The target is the bacterial RNA-binding protein KhpA, or possibly one domain of it. The site lies mostly on β-strands and adjoining loops, with a few helix residues, and mixes acidic side chains with hydrophobic patches.

Target sequence: MRDLVAMMARGIVDRPDAVRVDIIEPGTDALLELSVDPDDLGHVIGRQGRTARALRQALGAAAAKQDRQAGLEIAD

Starting antibody Fv: VH: QVQLVQSGAEVKKPGASVKVSCKASGYTSILGLIHWVRQAPGQGLEWMGRIAEGNFPIKYAPRLQDRVTMTRDTSTSTVYMELSSLRSEDTAVYYCARWYVDTPGYWGQGTTVTVSS VL: DVVMTQSPLSLPVTLGQPASISCKSSQSLLYSDGINYPNWFQQRPGQSPRRLIYWASNRASGVPDRFSGSGSGTDFTLKISRVEAEDVGVYYCMQSAQFPFTFGQGTRLEIK

Computed backbone of the complex, before any changes:
């Protein structure tokens, strides 16, 4: 799940080498944190948060295939 | 800089409820993951729970889960913590906080809640 | 609940001397991802807490390098290599490995 979020974020941002994804709450219901270059924050959030919601939906679908939940926090 | 600004001090009687707000101040519209931590006078820190973004489940400390409710208003970038059935031992400073993995965190200034008969 | 036990609870130190604070957890904080989940917080007098160390040994951004963390499993240590006057306050360990998150009792650091 961490690699999925990182791959999606690297496809969106101008500085893919600054993409970092960390597990901040481990376990069956995992919470992940995405960090990007500050200048890319708008790209991962998107207009009205649309991109961030899409990232969370994709992560949630991948987690659900494994009978898990996963959340995503975006560091600013 | 980004700050978390909390609502003002409250004085309550036993059995009442209190609702403390926590709002992101500054340029950010992202409130994100918020923890609530309280500190009784002269005592240590007690984690109360956290509310995450999206539909991710809220977690409450089991000791408080029957009396605490956390909600989010995304339109105002505000999180609320409500504690019901107040007791004298709930007298404390209540903090909201957000820490990213590699930061010291953003902490509210604290909200003093005094429960006295 | 995971119990976090700090020692000492009171730590008087001379300016410029090292300080060390121990934290022991009742359960391992090491997860299958290879990460230990203790954190160290500092609360200066009259202030909100702030995080110094995350995941046992990582300094939070902007924290002076005189602060260091170490340990694995159930035994963790916070060290201050040379205590400064601004380091006065209470230090808490906290685990974020499982719910509920739990703090140690706190260690009051004072200049003697």
């Amino acid at each position: 799940m961490r690699d999925l979020v990182a791959m999606m974020a690297r496809g969106i941002v101008d500085r893919p080498d600054a993409v970092r994804v960390d597990i901040i709450e481990p376990g069956t219901d995992a919470l992940l944190e995405l960090s990007v270059d500050p200048d890319d924050l708008g790209h991962v959030i998107g207009r009205q948060g649309r991109t961030a919601r899409a990232l969370r939906q994709a992560l949630g679908a991948a987690a659900a295939k494994q009978d898990r939940q996963a959340g995503l926090e975006i560091a600013d | 800089q980004v700050q978390l600004v909390q609502s003002g001090a409250e004085v309550k009687k036993p059995g009442a409820s209190v609702k403390v707000s926590c709002k992101a101040s500054g340029y950010t519209s992202i409130l994100g993951l918020i923890h609530w931590v309280r500190q009784a006078p002269g005592q240590g820190l007690e984690w109360m729970g956290r509310i995450a973004e999206g539909n991710f489940p809220i977690k409450y400390a089991p000791r408080l889960q029957d009396r605490v409710t956390m909600t989010r208003d995304t339109s105002t970038s505000t999180v609320y913590m409500e504690l019901s059935s107040l007791r004298s031992e709930d007298t404390a400073v209540y903090y909201c906080a957000r820490w990213y993995v590699d930061t010291p965190g953003y902490w509210g200034q604290g909200t003093t809640v005094t429960v006295s008969s | 609940d995971v119990v976090m036990t700090q020692s000492p609870l009171s730590l008087p130190v001379t300016l410029g001397q090292p300080a060390s604070i121990s934290c022991k957890s009742s359960q391992s904080l090491l997860y299958s991802d290879g990460i230990n989940y203790p954190n160290w917080f500092q609360q200066r007098p009259g202030q909100s807490p702030r995080r110094l160390i995350y995941w046992a040994s990582n300094r939070a951004s902007g924290v002076p390098d005189r602060f260091s963390g170490s340990g694995s499993g159930t035994d963790f240590t916070l060290k201050i290599s040379r205590v400064e006057a601004e380091d006065v306050g209470v230090y808490y360990c906290m685990q974020s490995a499982q719910f509920p998150f739990t703090f140690g009792q706190g260690t009051r650091l004072e200049i003697k």

Numbering is sequential along each chain shown. Antibody residues are labelled VH or VL, and unlabelled residues belong to KhpA. All structures and shifts in binding described here are computational predictions, not experimental observations. Each step alters the reference, the best design up to that point, and is compared with it.

## Step 1: VH Y100I

VH Y100I, in CDR-H3, is expected to enhance affinity. The tyrosine lies against Glu33, Ala75 and Asp76 and hydrogen bonds to Asp76, whereas isoleucine only grazes them. Elsewhere, VL Trp55 gains contact with Ile23 and Ile24, while VH Phe56 loses Ala30 and VH Asp102 loses its salt bridge to Arg20. A smaller side chain may let the antibody settle more favorably against the strands. This variant becomes the reference.

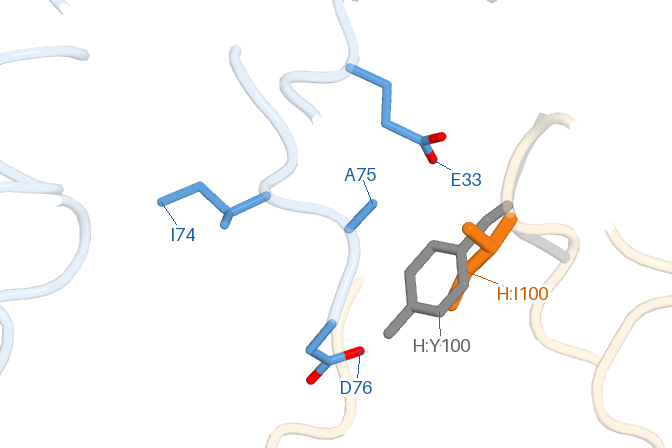
VH Y100I beside Glu33, Ile74, Ala75 and Asp76, with the old side chain gray, the new one orange and target residues blue. Each close-up shows one of several predicted models, with close polar atoms joined by dashes; some don't hold up in repeat predictions, and the text doesn't count them.

## Step 2: VL Y31L

With VL Y31L in CDR-L1, the design ranks far worse. Tyrosine rests against Pro26 in a target loop, but leucine hardly reaches it, and VL Tyr37 loses its hydrogen bond to the Ile23 backbone. Aromatic rings stack well on proline, which a branched side chain probably cannot imitate. The tyrosine stays.

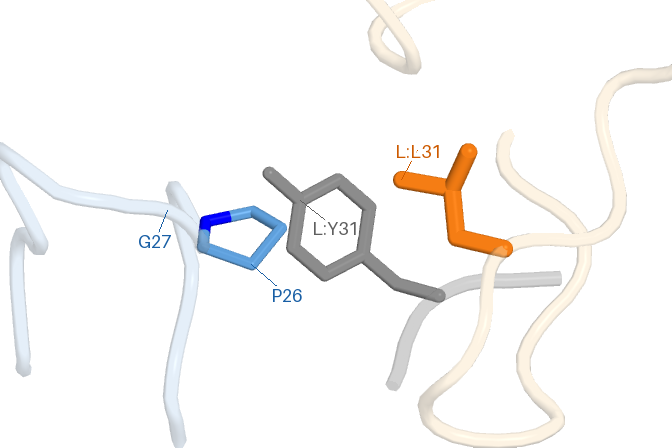
VL Y31L with target Pro26 and Gly27.

## Step 3: VL A97L

The predicted effect of VL A97L, in CDR-L3, is positive. Both side chains only brush Pro26, so direct contact explains little. Elsewhere, VH Phe56 regains Ala30, VH Arg98 forms a salt bridge with Glu73, and VL Tyr31 hydrogen bonds to the Gly27 backbone, although VL Tyr37 and VL Trp55 let go of Ile23. Leucine may act by adjusting how the antibody sits. It joins VH Y100I in the reference.

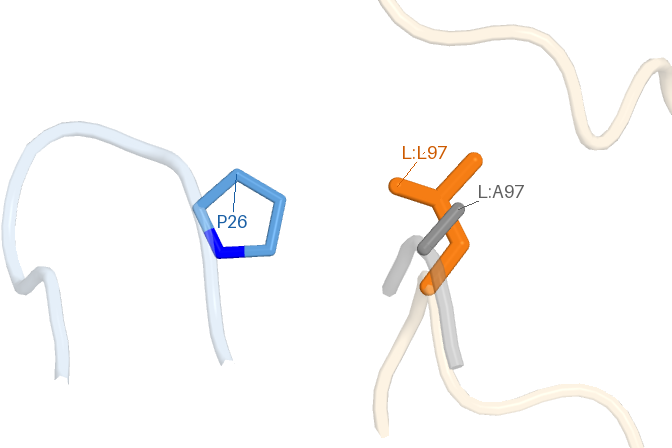
VL A97L next to target Pro26.

## Step 4: VH T28A

VH T28A, in CDR-H1, ranks about the same as the reference. Neither threonine nor alanine keeps a steady contact with KhpA, so trimming this side chain appears to remove nothing the interface uses. The change is not carried forward.

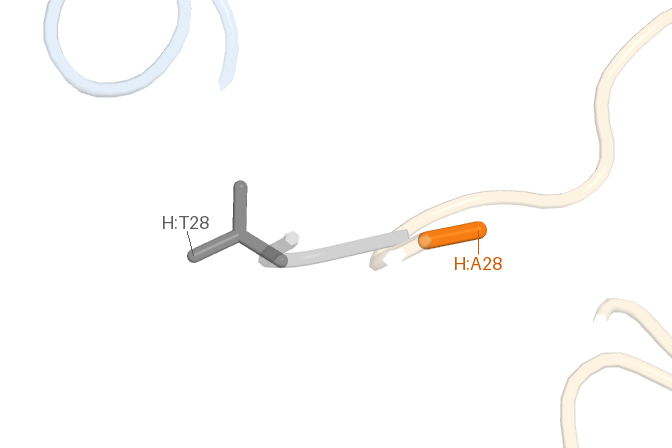
VH T28A, with the old binder laid onto the new pose and no target residue near enough to draw.

## Step 5: VH T28I and VH L33K

Together, the CDR-H1 changes VH T28I and VH L33K are expected to reduce affinity. VH position 28 still makes no lasting contact. Lysine preserves the leucine's contacts with Leu31 and Glu73 and adds a salt bridge to Glu25, while VH Tyr27 gains Leu41 and VH Val101 loses Asp22. Burying a charge beside Leu31 may cost more than the bridge returns, though neither change is tested alone. Both are dropped.

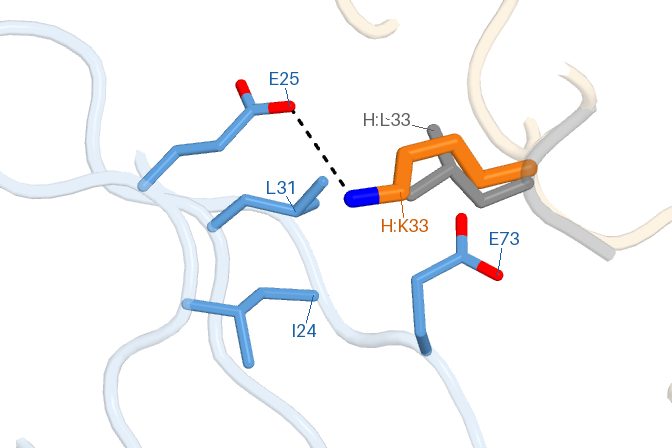
VH L33K among target Ile24, Glu25, Leu31 and Glu73.

## Step 6: VH F56V and VH D102W

Combining VH F56V in CDR-H2 with VH D102W in CDR-H3 gives a design that ranks worse. Phenylalanine spans Asp29 to Leu31 and Gln69 to Gly71, of which valine keeps only Leu31. Where aspartate just skims Arg20, tryptophan leans on it and hydrogen bonds to Ser35. Other contacts rearrange, and VH Arg98 loses its salt bridge to Glu73. The gains apparently fail to cover the losses, and the reference stands.

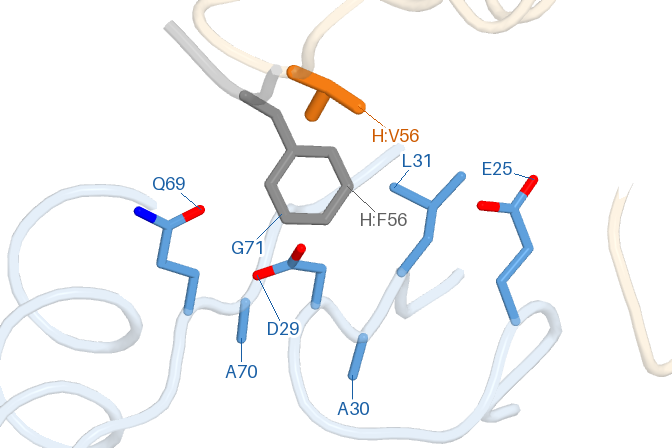
VH F56V with target Glu25, Asp29 to Leu31 and Gln69 to Gly71.

## Step 7: VH R50K and VH P57S

For VH R50K with VH P57S, both in CDR-H2, the predicted effect is strongly negative. In the reference, the arginine forms a salt bridge with Glu25 and the proline lightly meets Gln69. The variant cannot be placed reliably on KhpA, so its contacts are unknown. Lysine's shorter reach or the loss of proline's rigidity could be responsible. Neither change is kept.

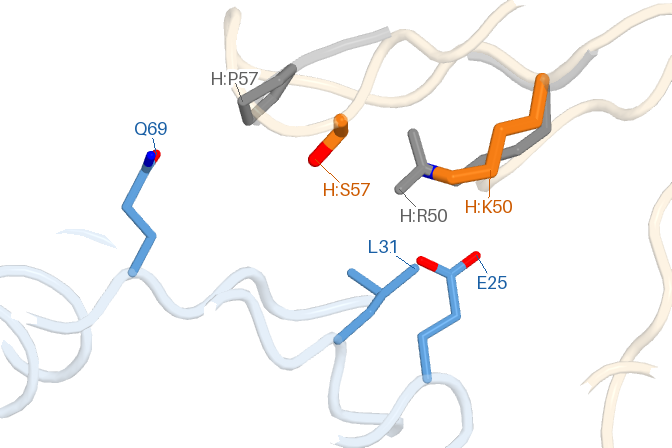
VH R50K and VH P57S laid onto the earlier design's pose, near Glu25, Leu31 and Gln69.

## Step 8: VH A52Y

VH A52Y, in CDR-H2, ranks far worse. Alanine sits just within reach of Leu31 and Glu73. Tyrosine presses against Leu31, Arg56, Gly71 and Leu72, hydrogen bonding to Arg56 and the Leu72 backbone. Neighboring VH Glu53 gains a salt bridge to Arg56 but loses its backbone hydrogen bond to Glu73, and VL Tyr31 loses its bond to Gly27. The bulk probably displaces the loop from a better fit, despite the added contacts. Alanine is retained.

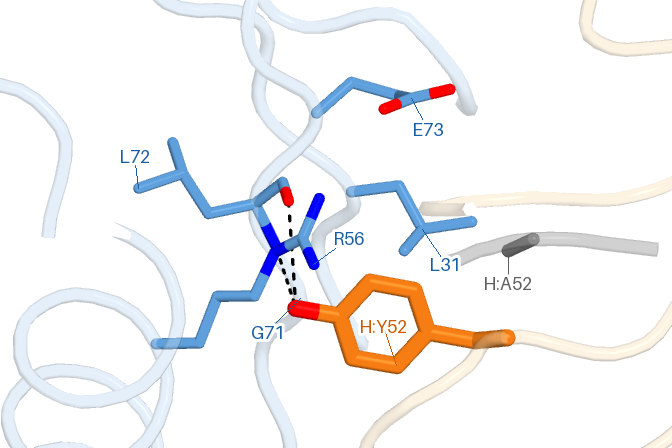
VH A52Y with target Leu31, Arg56 and Gly71 to Glu73.

## Step 9: VH A52R and VL Y31A

Pairing VH A52R with VL Y31A is expected to reduce affinity greatly. No dependable bound structure emerges. Arginine puts a long, charged side chain where alanine lies near Leu31 and Glu73, while the VL change removes the tyrosine that engages Pro26 and Gly27. Steps 2 and 8 suggest that either could hurt, but their shares cannot be separated. The reference is unchanged.

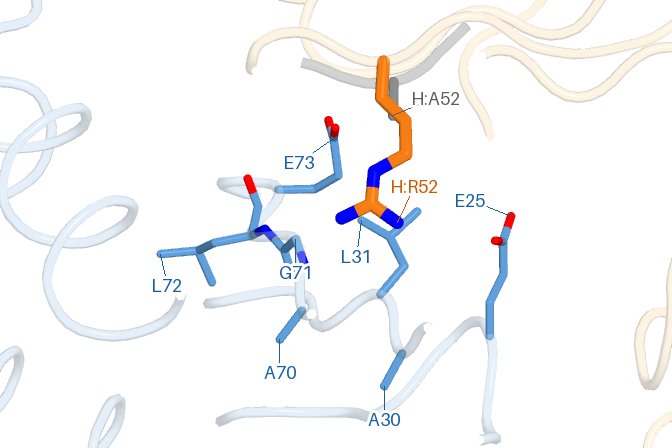
VH A52R laid onto the earlier design's pose, near Glu25, Ala30, Leu31 and Ala70 to Glu73.

## Step 10: VH F56V

On its own, VH F56V has a negative predicted effect. The ring's broad cover of Asp29 to Leu31 and Gln69 to Gly71 shrinks to glancing contact with Leu31 and Gly71. Valine seems too short to span this surface, and this change could by itself account for the result of step 6. Phenylalanine stays.

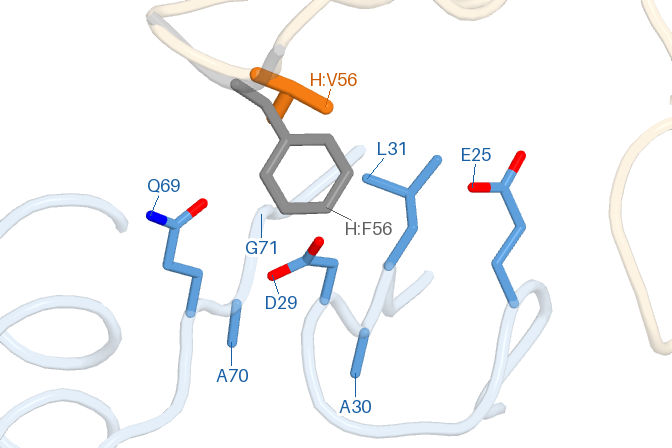
VH F56V facing target Glu25, Asp29 to Leu31 and Gln69 to Gly71.

## Step 11: VH P57R and VH R98K

A design carrying VH P57R in CDR-H2 and VH R98K in CDR-H3 ranks far worse. The proline's faint contact with Gln69 gives way to a salt bridge with Asp29, which VH Lys59 also engages. VH Arg98 links Glu73, Asp76 and the Ile74 backbone, whereas lysine holds only Asp76. Losing that network is a likely cause, though the proline replacement may contribute. Both changes are set aside.

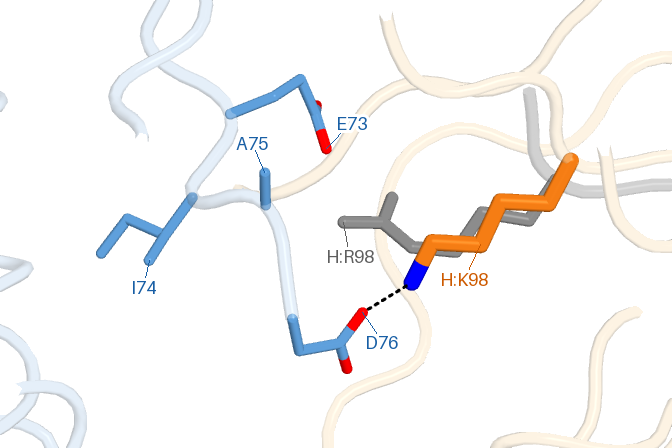
VH R98K beside target Glu73 to Asp76.

## Step 12: VH I100Y

Restoring the starting residue with VH I100Y is expected to reduce affinity. Isoleucine rests on Ala75, while tyrosine also reaches Glu33 and hydrogen bonds to Asp76, and VH Tyr27 picks up Leu41. As in step 1, the residue with more contacts fares less well, perhaps because they do not repay the cost of displacing water from acidic groups. The reference keeps isoleucine.

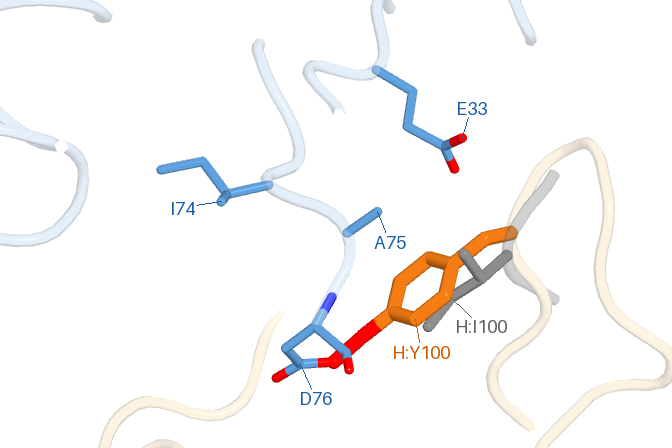
VH I100Y with target Glu33 and Ile74 to Asp76.

## Step 13: VH I100H and VL F99Y

The predicted effect of VH I100H with VL F99Y is strongly negative. Histidine keeps the Ala75 contact and adds hydrogen bonds to Glu33 and Asp76. In CDR-L3, tyrosine lies against Glu25 as phenylalanine does and also hydrogen bonds to it. These contacts do not explain the drop. Burying polar groups may be costly, but the effect cannot be assigned to either change, and neither is adopted.

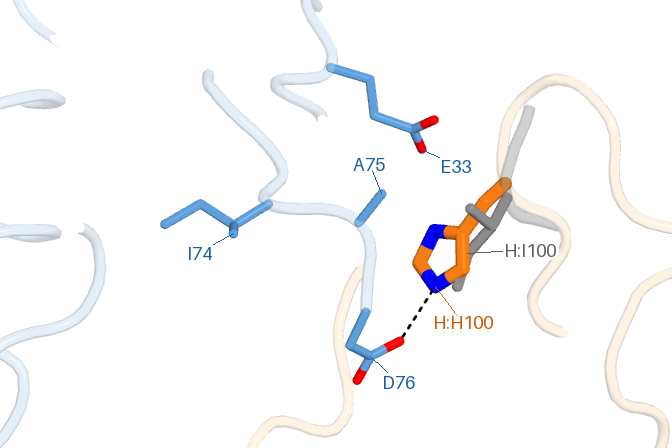
VH I100H near target Glu33 and Ile74 to Asp76.

## Step 14: VH E53R

The charge reversal VH E53R, in CDR-H2, ranks far worse. Glutamate lies against the target's helix residue Arg56, and its backbone hydrogen bonds to Glu73. The arginine variant has no trustworthy bound pose, so repulsion from Arg56 is only a plausible explanation. Glutamate remains in the reference.

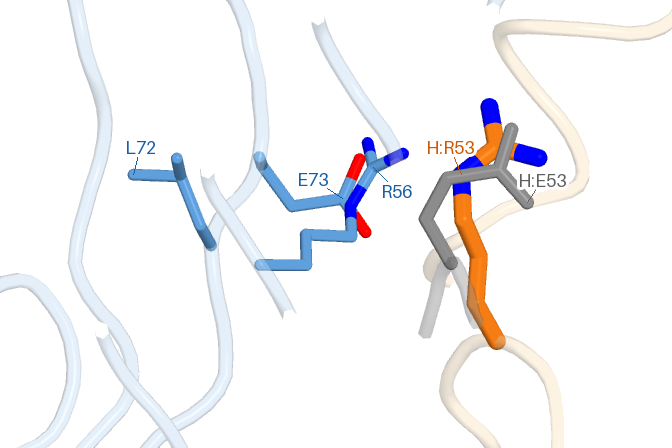
VH E53R laid onto the earlier design's pose, with target Arg56, Leu72 and Glu73.

## Step 15: VH G54E and VL D33N

VH G54E in CDR-H2 and VL D33N in CDR-L1 are together expected to enhance affinity. Glycine has no stable contact, whereas glutamate just reaches the target's Arg53. The VL residue shifts its light contact from Pro26 to Ile23. Nearby, VH Glu53 hydrogen bonds to the Leu72 backbone, VL Tyr37 recovers its bond to the Ile23 backbone, and VL Trp55 meets Ile23 again. Adding negative charge near an arginine and removing some near an acidic stretch could both help, but neither is isolated. Both changes enter the reference.

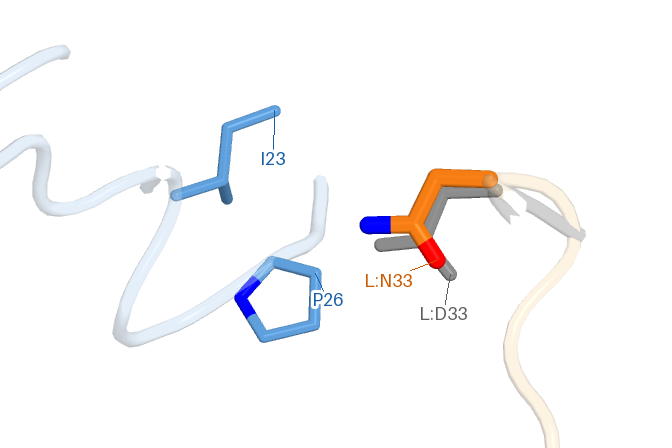
VL D33N with target Ile23 and Pro26.

## Step 16: VL Y37I

VL Y37I, in CDR-L1, has a large negative predicted effect. Tyrosine hydrogen bonds to the Ile23 backbone and flanks Pro26, and isoleucine does neither. VL Tyr31 also loses Gly27, VL Trp55 loses Ile23 and VH Val101 loses Asp22, while VH Tyr27 gains Leu41 and Ile45. VL Tyr37 appears to anchor this side of the interface, and it is retained.

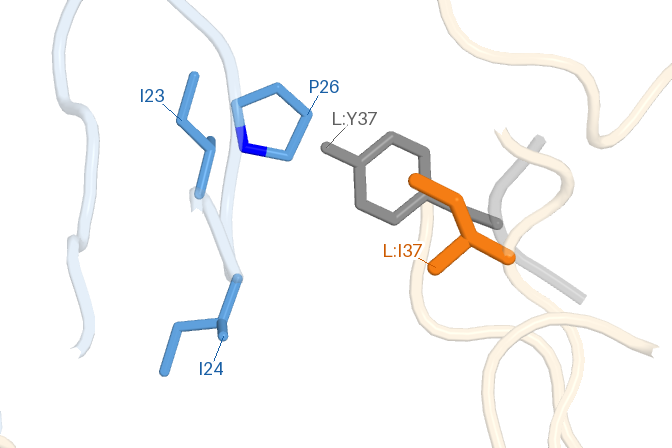
VL Y37I beside target Ile23, Ile24 and Pro26.

## Step 17: VH R98W

In CDR-H3, VH R98W is expected to reduce affinity sharply. Tryptophan lies against Asp76 but gives up the arginine's salt bridges to Glu73 and Asp76 and its hydrogen bond to the Ile74 backbone. Neutral bulk seems a poor substitute for positive charge in this acidic patch. The reference stands.

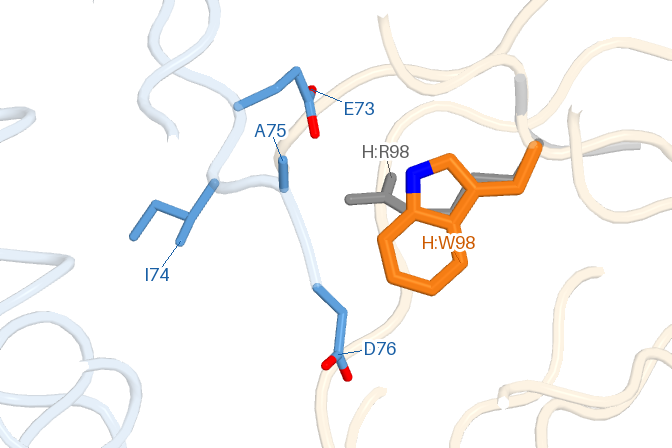
VH R98W with target Glu73 to Asp76.

## Step 18: VH R98Y

VH R98Y ranks far worse than the reference. Tyrosine offers a hydrogen bond to the Asp76 backbone in place of the arginine's network with Glu73, Ile74 and Asp76. Taken with the tryptophan and lysine variants, this suggests that both the charge and the forked shape of arginine matter. The change is not kept.

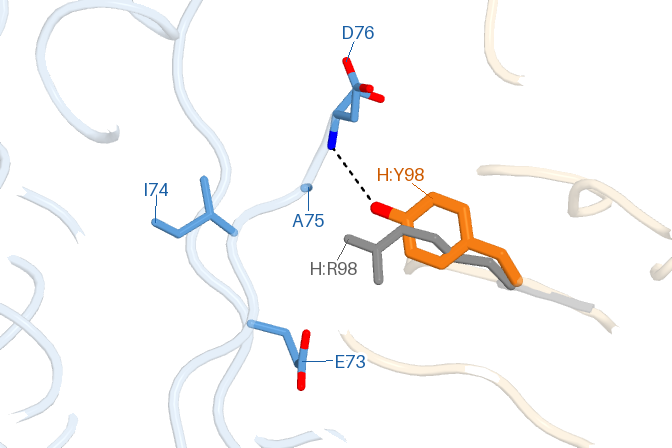
VH R98Y facing target Glu73 to Asp76.

## The final design

The best design overall is the reference from step 15, which carries VH G54E, VH Y100I, VL D33N and VL A97L. It ranks far better than the start, and its interface is predicted with confidence.

Final sequence: VH: QVQLVQSGAEVKKPGASVKVSCKASGYTSILGLIHWVRQAPGQGLEWMGRIAEENFPIKYAPRLQDRVTMTRDTSTSTVYMELSSLRSEDTAVYYCARWIVDTPGYWGQGTTVTVSS VL: DVVMTQSPLSLPVTLGQPASISCKSSQSLLYSNGINYPNWFQQRPGQSPRRLIYWASNRASGVPDRFSGSGSGTDFTLKISRVEAEDVGVYYCMQSLQFPFTFGQGTRLEIK

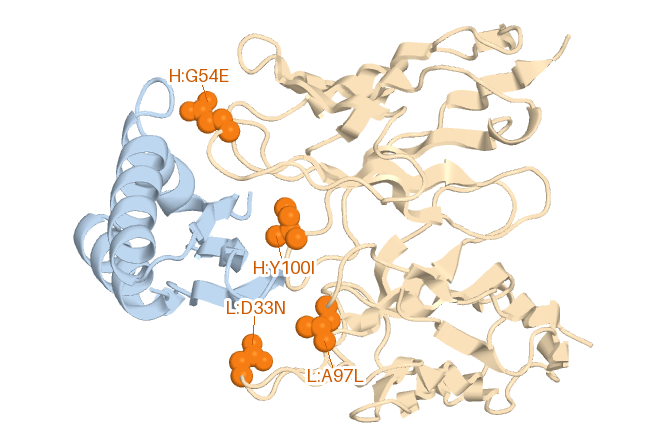
The whole final complex, with the target pale blue, the binder pale orange and side chains that differ from the start as orange spheres.

## What KhpA wants from a binder

The predictions favor arginine at VH 98 to join Glu73, Asp76 and the Ile74 backbone, and a broad aromatic ring at VH 56 across Leu31 and Gly71. Around the Pro26 loop they favor tyrosines at VL 31 and VL 37, which combine ring contact with hydrogen bonds to the target backbone, along with leucine at VL 97. Beside Ala75, nonpolar isoleucine at VH 100 is preferred to tyrosine.

CDR-H2 fares best with a small residue at VH 52 and glutamate at VH 53, facing Arg56. Evidence from paired changes is less certain, but supports arginine at VH 50 for Glu25, leucine at VH 33 against Leu31, and glutamate at VH 54 together with asparagine at VL 33.

The predictions argue against bulk at VH 52, positive charge at VH 53, replacing VH Arg98, and swapping the rings at VH 56, VL 31 or VL 37 for aliphatic side chains. They also caution against choosing a residue just because it adds a hydrogen bond or salt bridge, since several variants gain these and still rank worse.